Fitting a nanobody to a GIY-YIG domain-containing protein

How can a binder cover a hydrophobic patch while satisfying the polar groups around it? This site, on a GIY-YIG domain-containing protein from unclassified Candidatus Saccharibacteria, places valine, leucine and tryptophan near serine, glutamine and histidine. Burying the first group is generally favourable, but the second needs replacements for the hydrogen bonds it makes with water.

Target sequence: MSLKAYFTSDQFYDMDGPHTSVEPLLKKSGVYLITTRHQDNTHKVIDVGESHNVHERVSSHDRSQEWQKHIADTLYVSTLYCNEQTRMIIEQQLRMFHKPPVGVR

Starting nanobody (VHH): QVQLQESGGGLVQAGGSLRLSCAASRSIFRRYDMNWYRQPPGMQRELVATINLFSAADYADSVKGRFTISRDRARNTVYLQMNSLKPEDTGVYYCNAEGYTRSGRRDGDYWGQGTQVTVSS

Here is the predicted structure of the unmutated complex.
Amino acid sequence: MSLKAYFTSDQFYDMDGPHTSVEPLLKKSGVYLITTRHQDNTHKVIDVGESHNVHERVSSHDRSQEWQKHIADTLYVSTLYCNEQTRMIIEQQLRMFHKPPVGVR
Amino acid sequence: QVQLQESGGGLVQAGGSLRLSCAASRSIFRRYDMNWYRQPPGMQRELVATINLFSAADYADSVKGRFTISRDRARNTVYLQMNSLKPEDTGVYYCNAEGYTRSGRRDGDYWGQGTQVTVSS
């Protein structure tokens, strides 16, 4: 399955997902997108992150409580695997476009 | 109204196995992390295992390698598979859901009634 993650009005990345568990996630460098699905079947972005090991980063409990505050139906995770330079660029592009409620420093 | 219901407790010999179940309402199961606690005789309730909404699990040191927590989304049920049971695992086991609302009010402090696990020598 794939989820289109827009970063402009007409440009997007094809993300692997949406998933409801960490099992399909790879221990690889990449970007992850935390979403919830609303009644109109649209996904709203809760958080965007990047890591050298996406599986371990999403498996961490440190943000689970913050994500829960924003659930409509449940939590989903979608991923895009790429090198370090690229994951930082993509993460910033997606944060700028979606302005997620979680992950503000 | 019952929102969490444990089952599967009983009497078992040391070295044996049990599987506990916690049936949750759909609204709890989809929104909250789920936990197992236990209360040994004469002691305080202690955390045994957690599982988050993405099915990532964590365990108390005393049960690592012997217990496995899991989720079944089709049945809105959380399980605790307990292997290599010891007399010190004896106690009442509670299912718990915890989380936060948008209102900032604490909710998701839901507890089941508990199920007794007794491990004999």

Every structure here, and every gain or loss in binding, is computed rather than measured. Numbering runs sequentially along each chain instead of following an antibody scheme, and residues belong to the binder unless assigned to the target. Each design is made from the best so far, called the working design, and compared with it.

Does N52T/F54Y, in CDR2, affect how the nanobody binds?

Prediction: It seems to, and binding weakens greatly. Asn52 originally rests against target His61. Phe54 sits among target Thr20, Ser21, Ile34, Val58, Trp67, Leu75, Tyr76 and Val77, and forms a backbone-to-backbone hydrogen bond with target Val22. Tyrosine's hydroxyl may be unwelcome in this largely hydrophobic pocket, but the variant has no reliable pose to inspect.

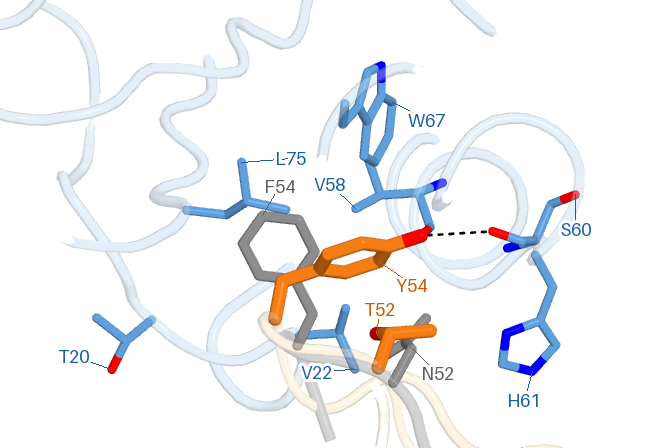
N52T/F54Y near target His61, Trp67 and Leu75, with old side chains gray, new ones orange and target residues blue. Only one of the repeated predictions is pictured each time, with dashes for its possible hydrogen bonds; a bond that most other predictions lack is treated as absent in the text.

How does R31Q/F54V bind compared with the working design?

Prediction: Far more weakly. Arg31, in CDR1, lies against target Ile71 and hydrogen-bonds to its backbone. Glutamine has less reach, and valine may underfill the pocket. With the variant's placement uncertain, either could be responsible.

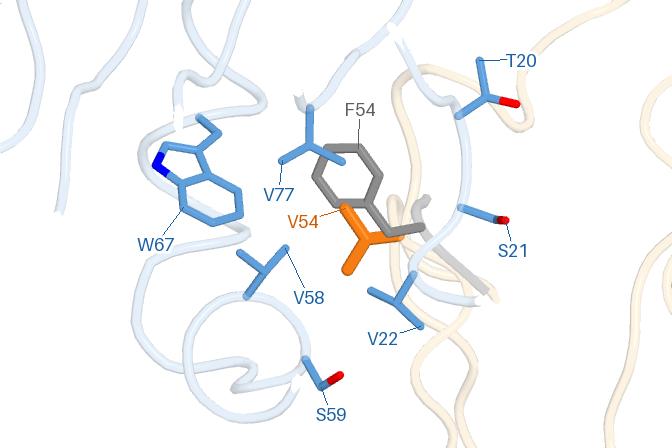
F54V overlaid on the earlier pose, near target Val22, Val58 and Trp67.

What is the effect of R30L on binding?

Prediction: Favourable, with improved binding. Leu30, in CDR1, keeps arginine's backbone hydrogen bond to target Thr74 and adds packing against that residue, plausibly using threonine's nonpolar surface. R30L enters the working design.

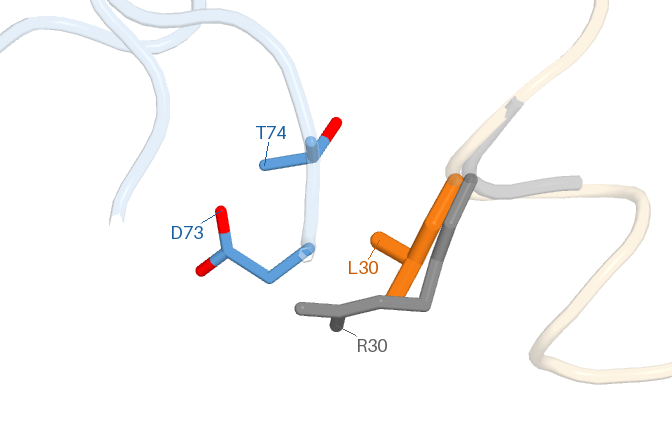
R30L beside target Asp73 and Thr74.

Which binds more tightly, D33N/N52T or the working design?

Prediction: The variant. Asn33, in CDR1, preserves aspartate's hydrogen bonds to target Ser64 and Gln68, perhaps at a lower cost of shedding water because it is neutral. Thr52 still meets target His61 and adds target Ser64, while binder Asp58 also settles against that histidine. Both mutations are kept, though their shares are unknown. Threonine's acceptance here points toward Tyr54 as the earlier problem.

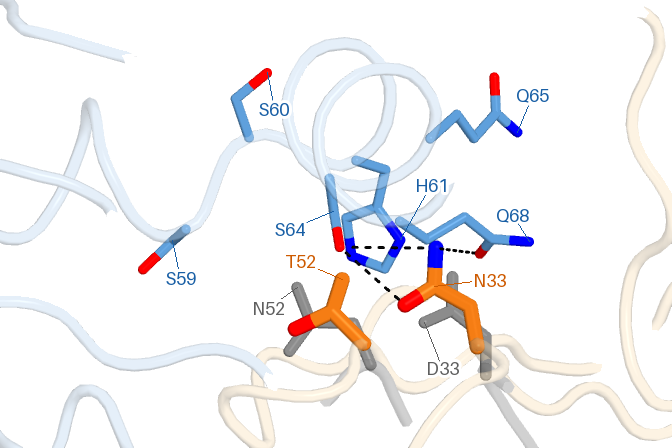
D33N/N52T near target His61, Ser64 and Gln68.

Does L30F/F54Y change binding?

Prediction: Apparently so, with a steep decline. Larger side chains replace Leu30 at target Thr74 and Phe54 in the pocket, and no dependable pose emerges. A second loss involving Tyr54 deepens the suspicion of its hydroxyl, although Phe30 may contribute.

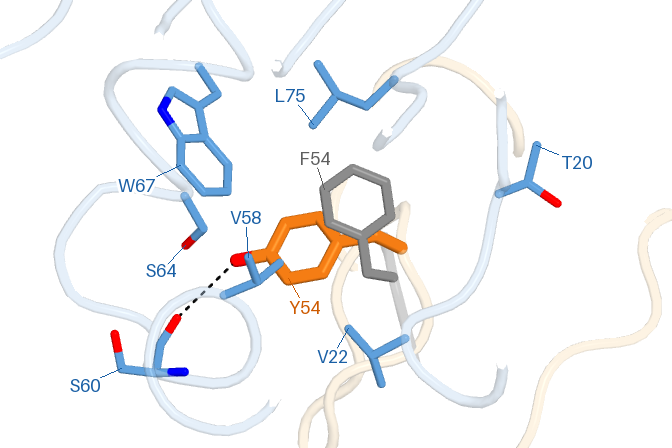
F54Y among target Val22, Val58, Trp67 and Leu75.

How does A57M/D58F compare with the working design?

Prediction: It binds more weakly. In CDR2, Ala57 only grazes target His61, and Met57 finds no lasting partner. Phe58 contacts that histidine as aspartate did, but the histidine loses its packing with Thr52 and its hydrogen bond to the Ala56 backbone. The added bulk may displace the loop.

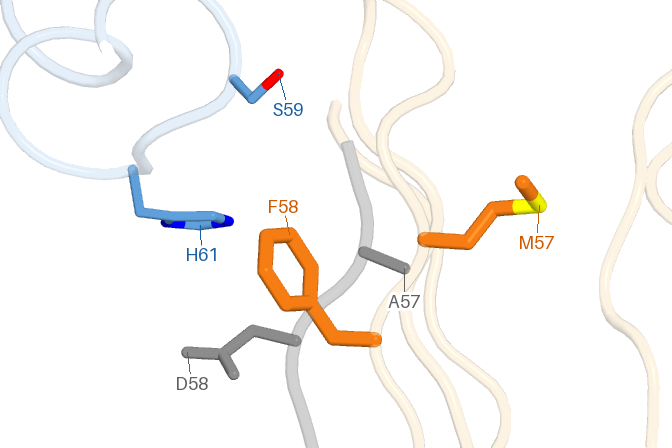
A57M/D58F beside target Ser59 and His61.

What does L30R/A56G do to binding?

Prediction: Binding suffers badly. Arginine undoes the earlier gain at target Thr74. Ala56, in CDR2, leans on target Ser59 and bonds through its backbone to target His61, so glycine may cost both packing and rigidity. The model cannot place this variant well enough to check.

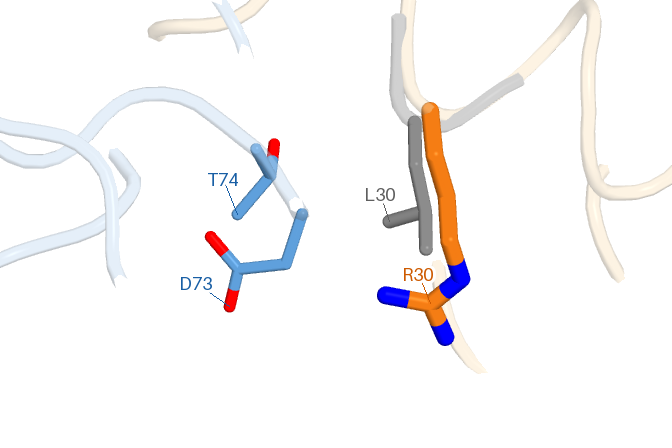
L30R next to target Asp73 and Thr74.

Is A56G/Y100K or the working design the tighter binder?

Prediction: The working design, by a wide margin. Gly56 retains only faint contact with target Ser59 and His61. In CDR3, Tyr100 lies against target Lys69, which Lys100 hardly reaches, possibly because like charges repel. Both parts of the interface lose contact, so neither mutation takes sole blame.

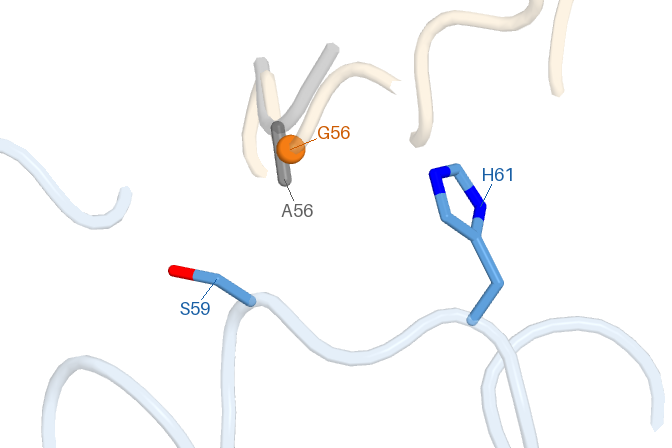
A56G beside target Ser59 and His61.

Does R31F/F54E make a difference to binding?

Prediction: It appears to, leaving binding much weaker. Phenylalanine replaces an arginine that contacts target Ile71 and bonds to the backbone of target Ala72. Glutamate would bring a charge into the hydrophobic pocket, a likely penalty, though no trustworthy pose confirms it.

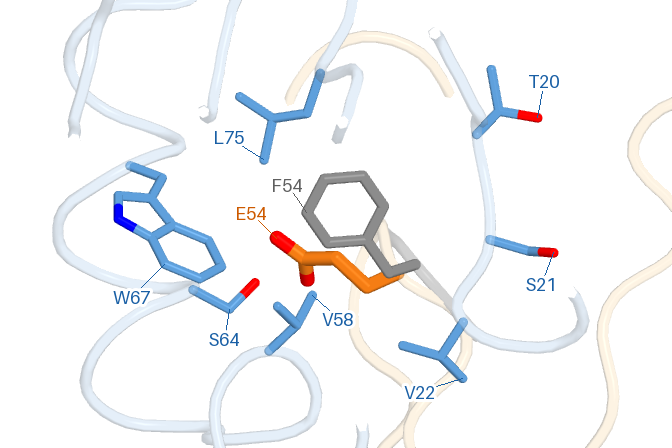
F54E overlaid on the earlier pose, near target Val22, Trp67 and Leu75.

How well does F54S/Y100H bind relative to the working design?

Prediction: Much less tightly. Small, polar serine probably leaves the pocket unfilled, and histidine offers target Lys69 a smaller ring than tyrosine does. Again, the variant lacks a convincing pose.

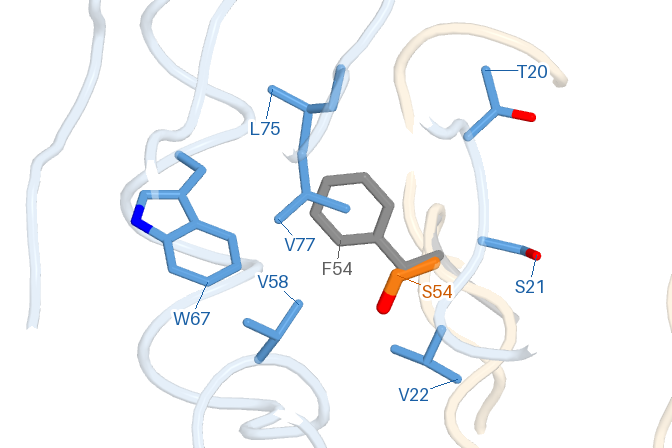
F54S overlaid on the earlier pose, near target Val58, Trp67 and Val77.

How would you characterise the effect of L53I/T101S?

Prediction: Favourable, as binding strengthens. Ile53, in CDR2, meets target Leu75 just as leucine did, and Ser101, in CDR3, brushes target Lys69 as lightly as threonine did. These contacts do not explain the gain. Both mutations are carried forward.

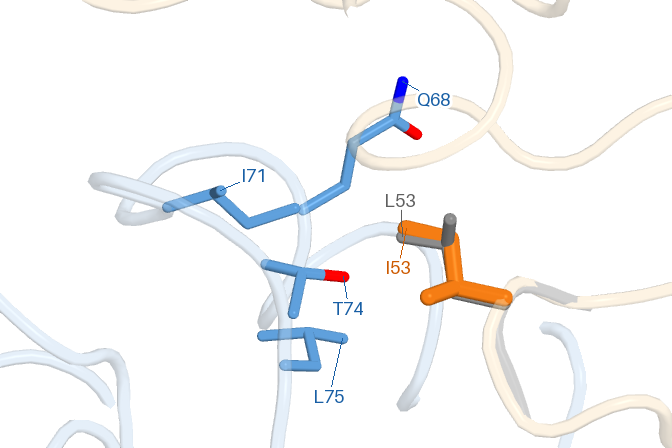
L53I near target Gln68, Ile71 and Leu75.

Which holds the target more tightly, A56I/R102Q or the working design?

Prediction: The working design, by far. Ile56 touches target Val22, Ser59 and His61 but lacks alanine's backbone hydrogen bond, and Thr52 loses contact with target His61 and Ser64, suggesting crowding. In CDR3, Arg102 lies along target Lys69 and bonds to its backbone, whereas Gln102 scarcely touches it. Either loss could matter.

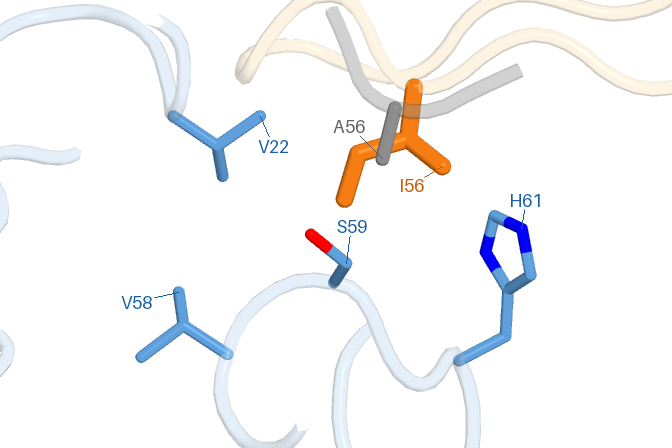
A56I near target Val22, Ser59 and His61.

Does L30Y/T50L alter binding?

Prediction: It seems to, and binding falls sharply. Tyr30 keeps both interactions with target Thr74. In CDR2, Leu50 replaces threonine's hydrogen bond to target His61 with simple packing. Elsewhere, Ile53 gains contact with target Gln68, while framework Arg73 stops packing against target Thr20. Depriving the histidine of a polar partner is one plausible cause.

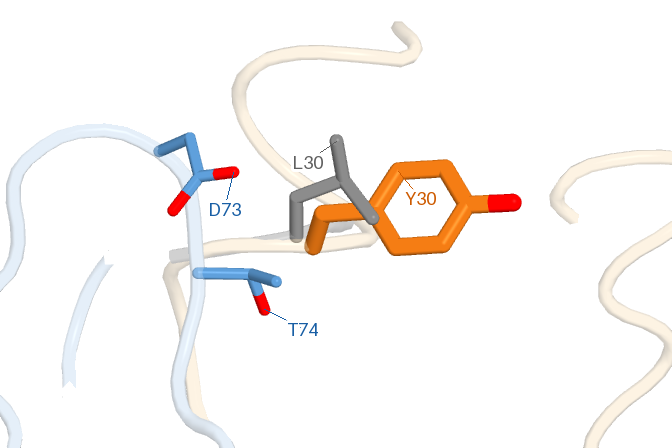
L30Y beside target Asp73 and Thr74.

How does L30T bind compared with the working design?

Prediction: Far more weakly. The backbone hydrogen bond to target Thr74 survives, but the packing disappears. Because this mutation comes alone, it shows that the side chain matters, probably because threonine is too short and polar to stand in for leucine.

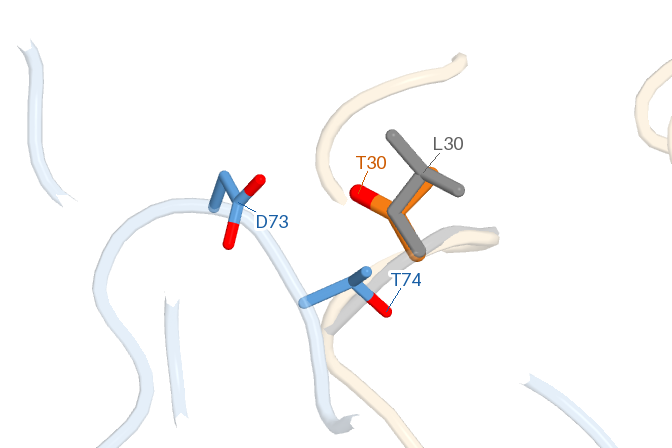
L30T beside target Asp73 and Thr74.

What effect does L30I/R31S have?

Prediction: A strongly unfavourable one. Ile30 preserves the contacts with target Thr74, and Ser31 still meets target Ile71. However, two hydrogen bonds vanish, one between the Arg31 backbone and target Gln68, the other between Arg31 and the backbone of target Ala72. That implicates serine without clearing isoleucine.

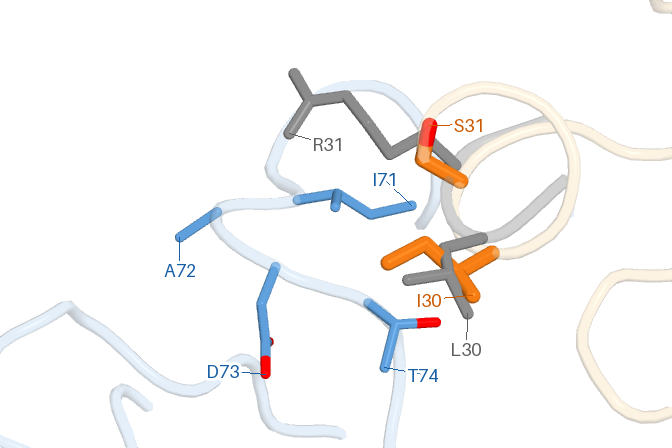
L30I/R31S along target Ile71, Ala72 and Thr74.

Which binds more tightly, F54L/Y100F or the working design?

Prediction: The variant. Leu54 no longer reaches target Ile34 or Val58 but keeps the other pocket contacts and the backbone bond to target Val22, so an aromatic ring appears unnecessary. Phe100 covers target Gln68 and Lys69 as tyrosine did, and Ile53 gains contact with that glutamine. The loops may seat more comfortably, although neither mutation can be credited alone. Both join the working design.

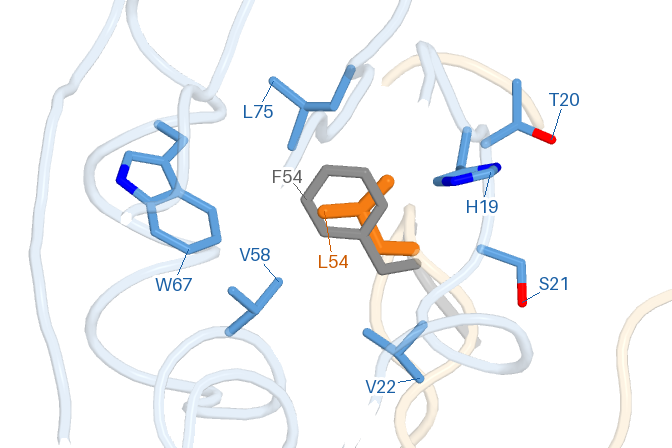
F54L among target Thr20, Val22, Trp67 and Leu75.

Does L30R/L54F affect binding?

Prediction: It appears to, and binding weakens. Arg30 keeps the contacts with target Thr74 and forms a salt bridge with target Asp73, but approaches the like charge of target Arg37. Phe54 regains target Ile34 and Val58, Arg73 hydrogen-bonds to target Thr20, and Ile53 loses target Gln68. Repulsion or altered seating may outweigh the added contacts.

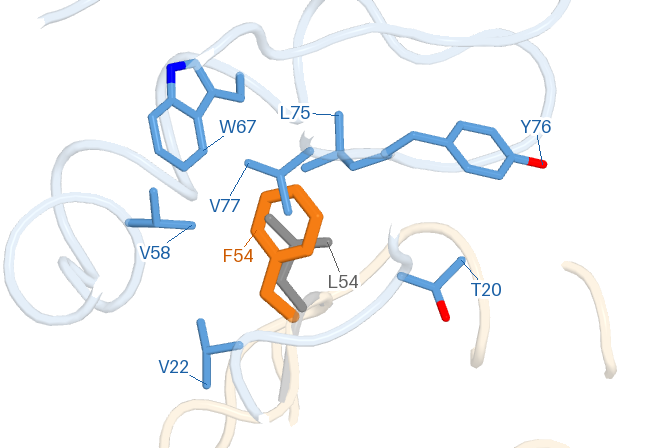
L54F among target Val22, Val58, Trp67 and Val77.

The best design overall carries R30L/D33N/N52T/L53I/F54L/Y100F/T101S. It is predicted to bind far better than the starting nanobody, and its interface is modelled with confidence.

Final sequence: QVQLQESGGGLVQAGGSLRLSCAASRSIFLRYNMNWYRQPPGMQRELVATITILSAADYADSVKGRFTISRDRARNTVYLQMNSLKPEDTGVYYCNAEGFSRSGRRDGDYWGQGTQVTVSS

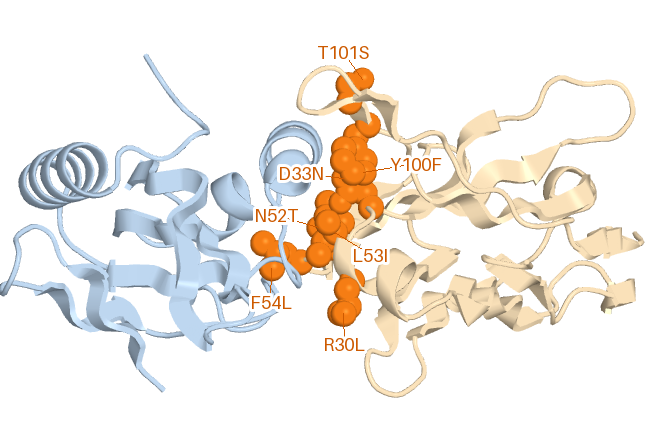
The final complex, with the target pale blue, the binder pale orange and side chains that differ from the start as orange spheres.

What, then, does this target want? The predictions favour a hydrophobic anchor at binder position 54, against target Trp67, Leu75 and Val77, with its backbone bonded to target Val22. Leucine serves in the best design and phenylalanine also fits, with Ile53 packing alongside. They also favour leucine at 30 against target Thr74, arginine at 31 to reach the target backbone, and Phe100 and Arg102 against target Lys69. Around target Ser59, His61 and Ser64, compact neutral residues fare best: Asn33, Thr50, Thr52 and Ala56. Glu98 supplies hydrogen bonds to target His61 and Gln65.

The predictions argue most directly against threonine or arginine at 30. Evidence from paired mutations also discourages tyrosine, valine, serine or glutamate at 54, glycine or isoleucine at 56, extra bulk at 50, 57 and 58, lysine at 100, and giving up the arginines at 31 and 102.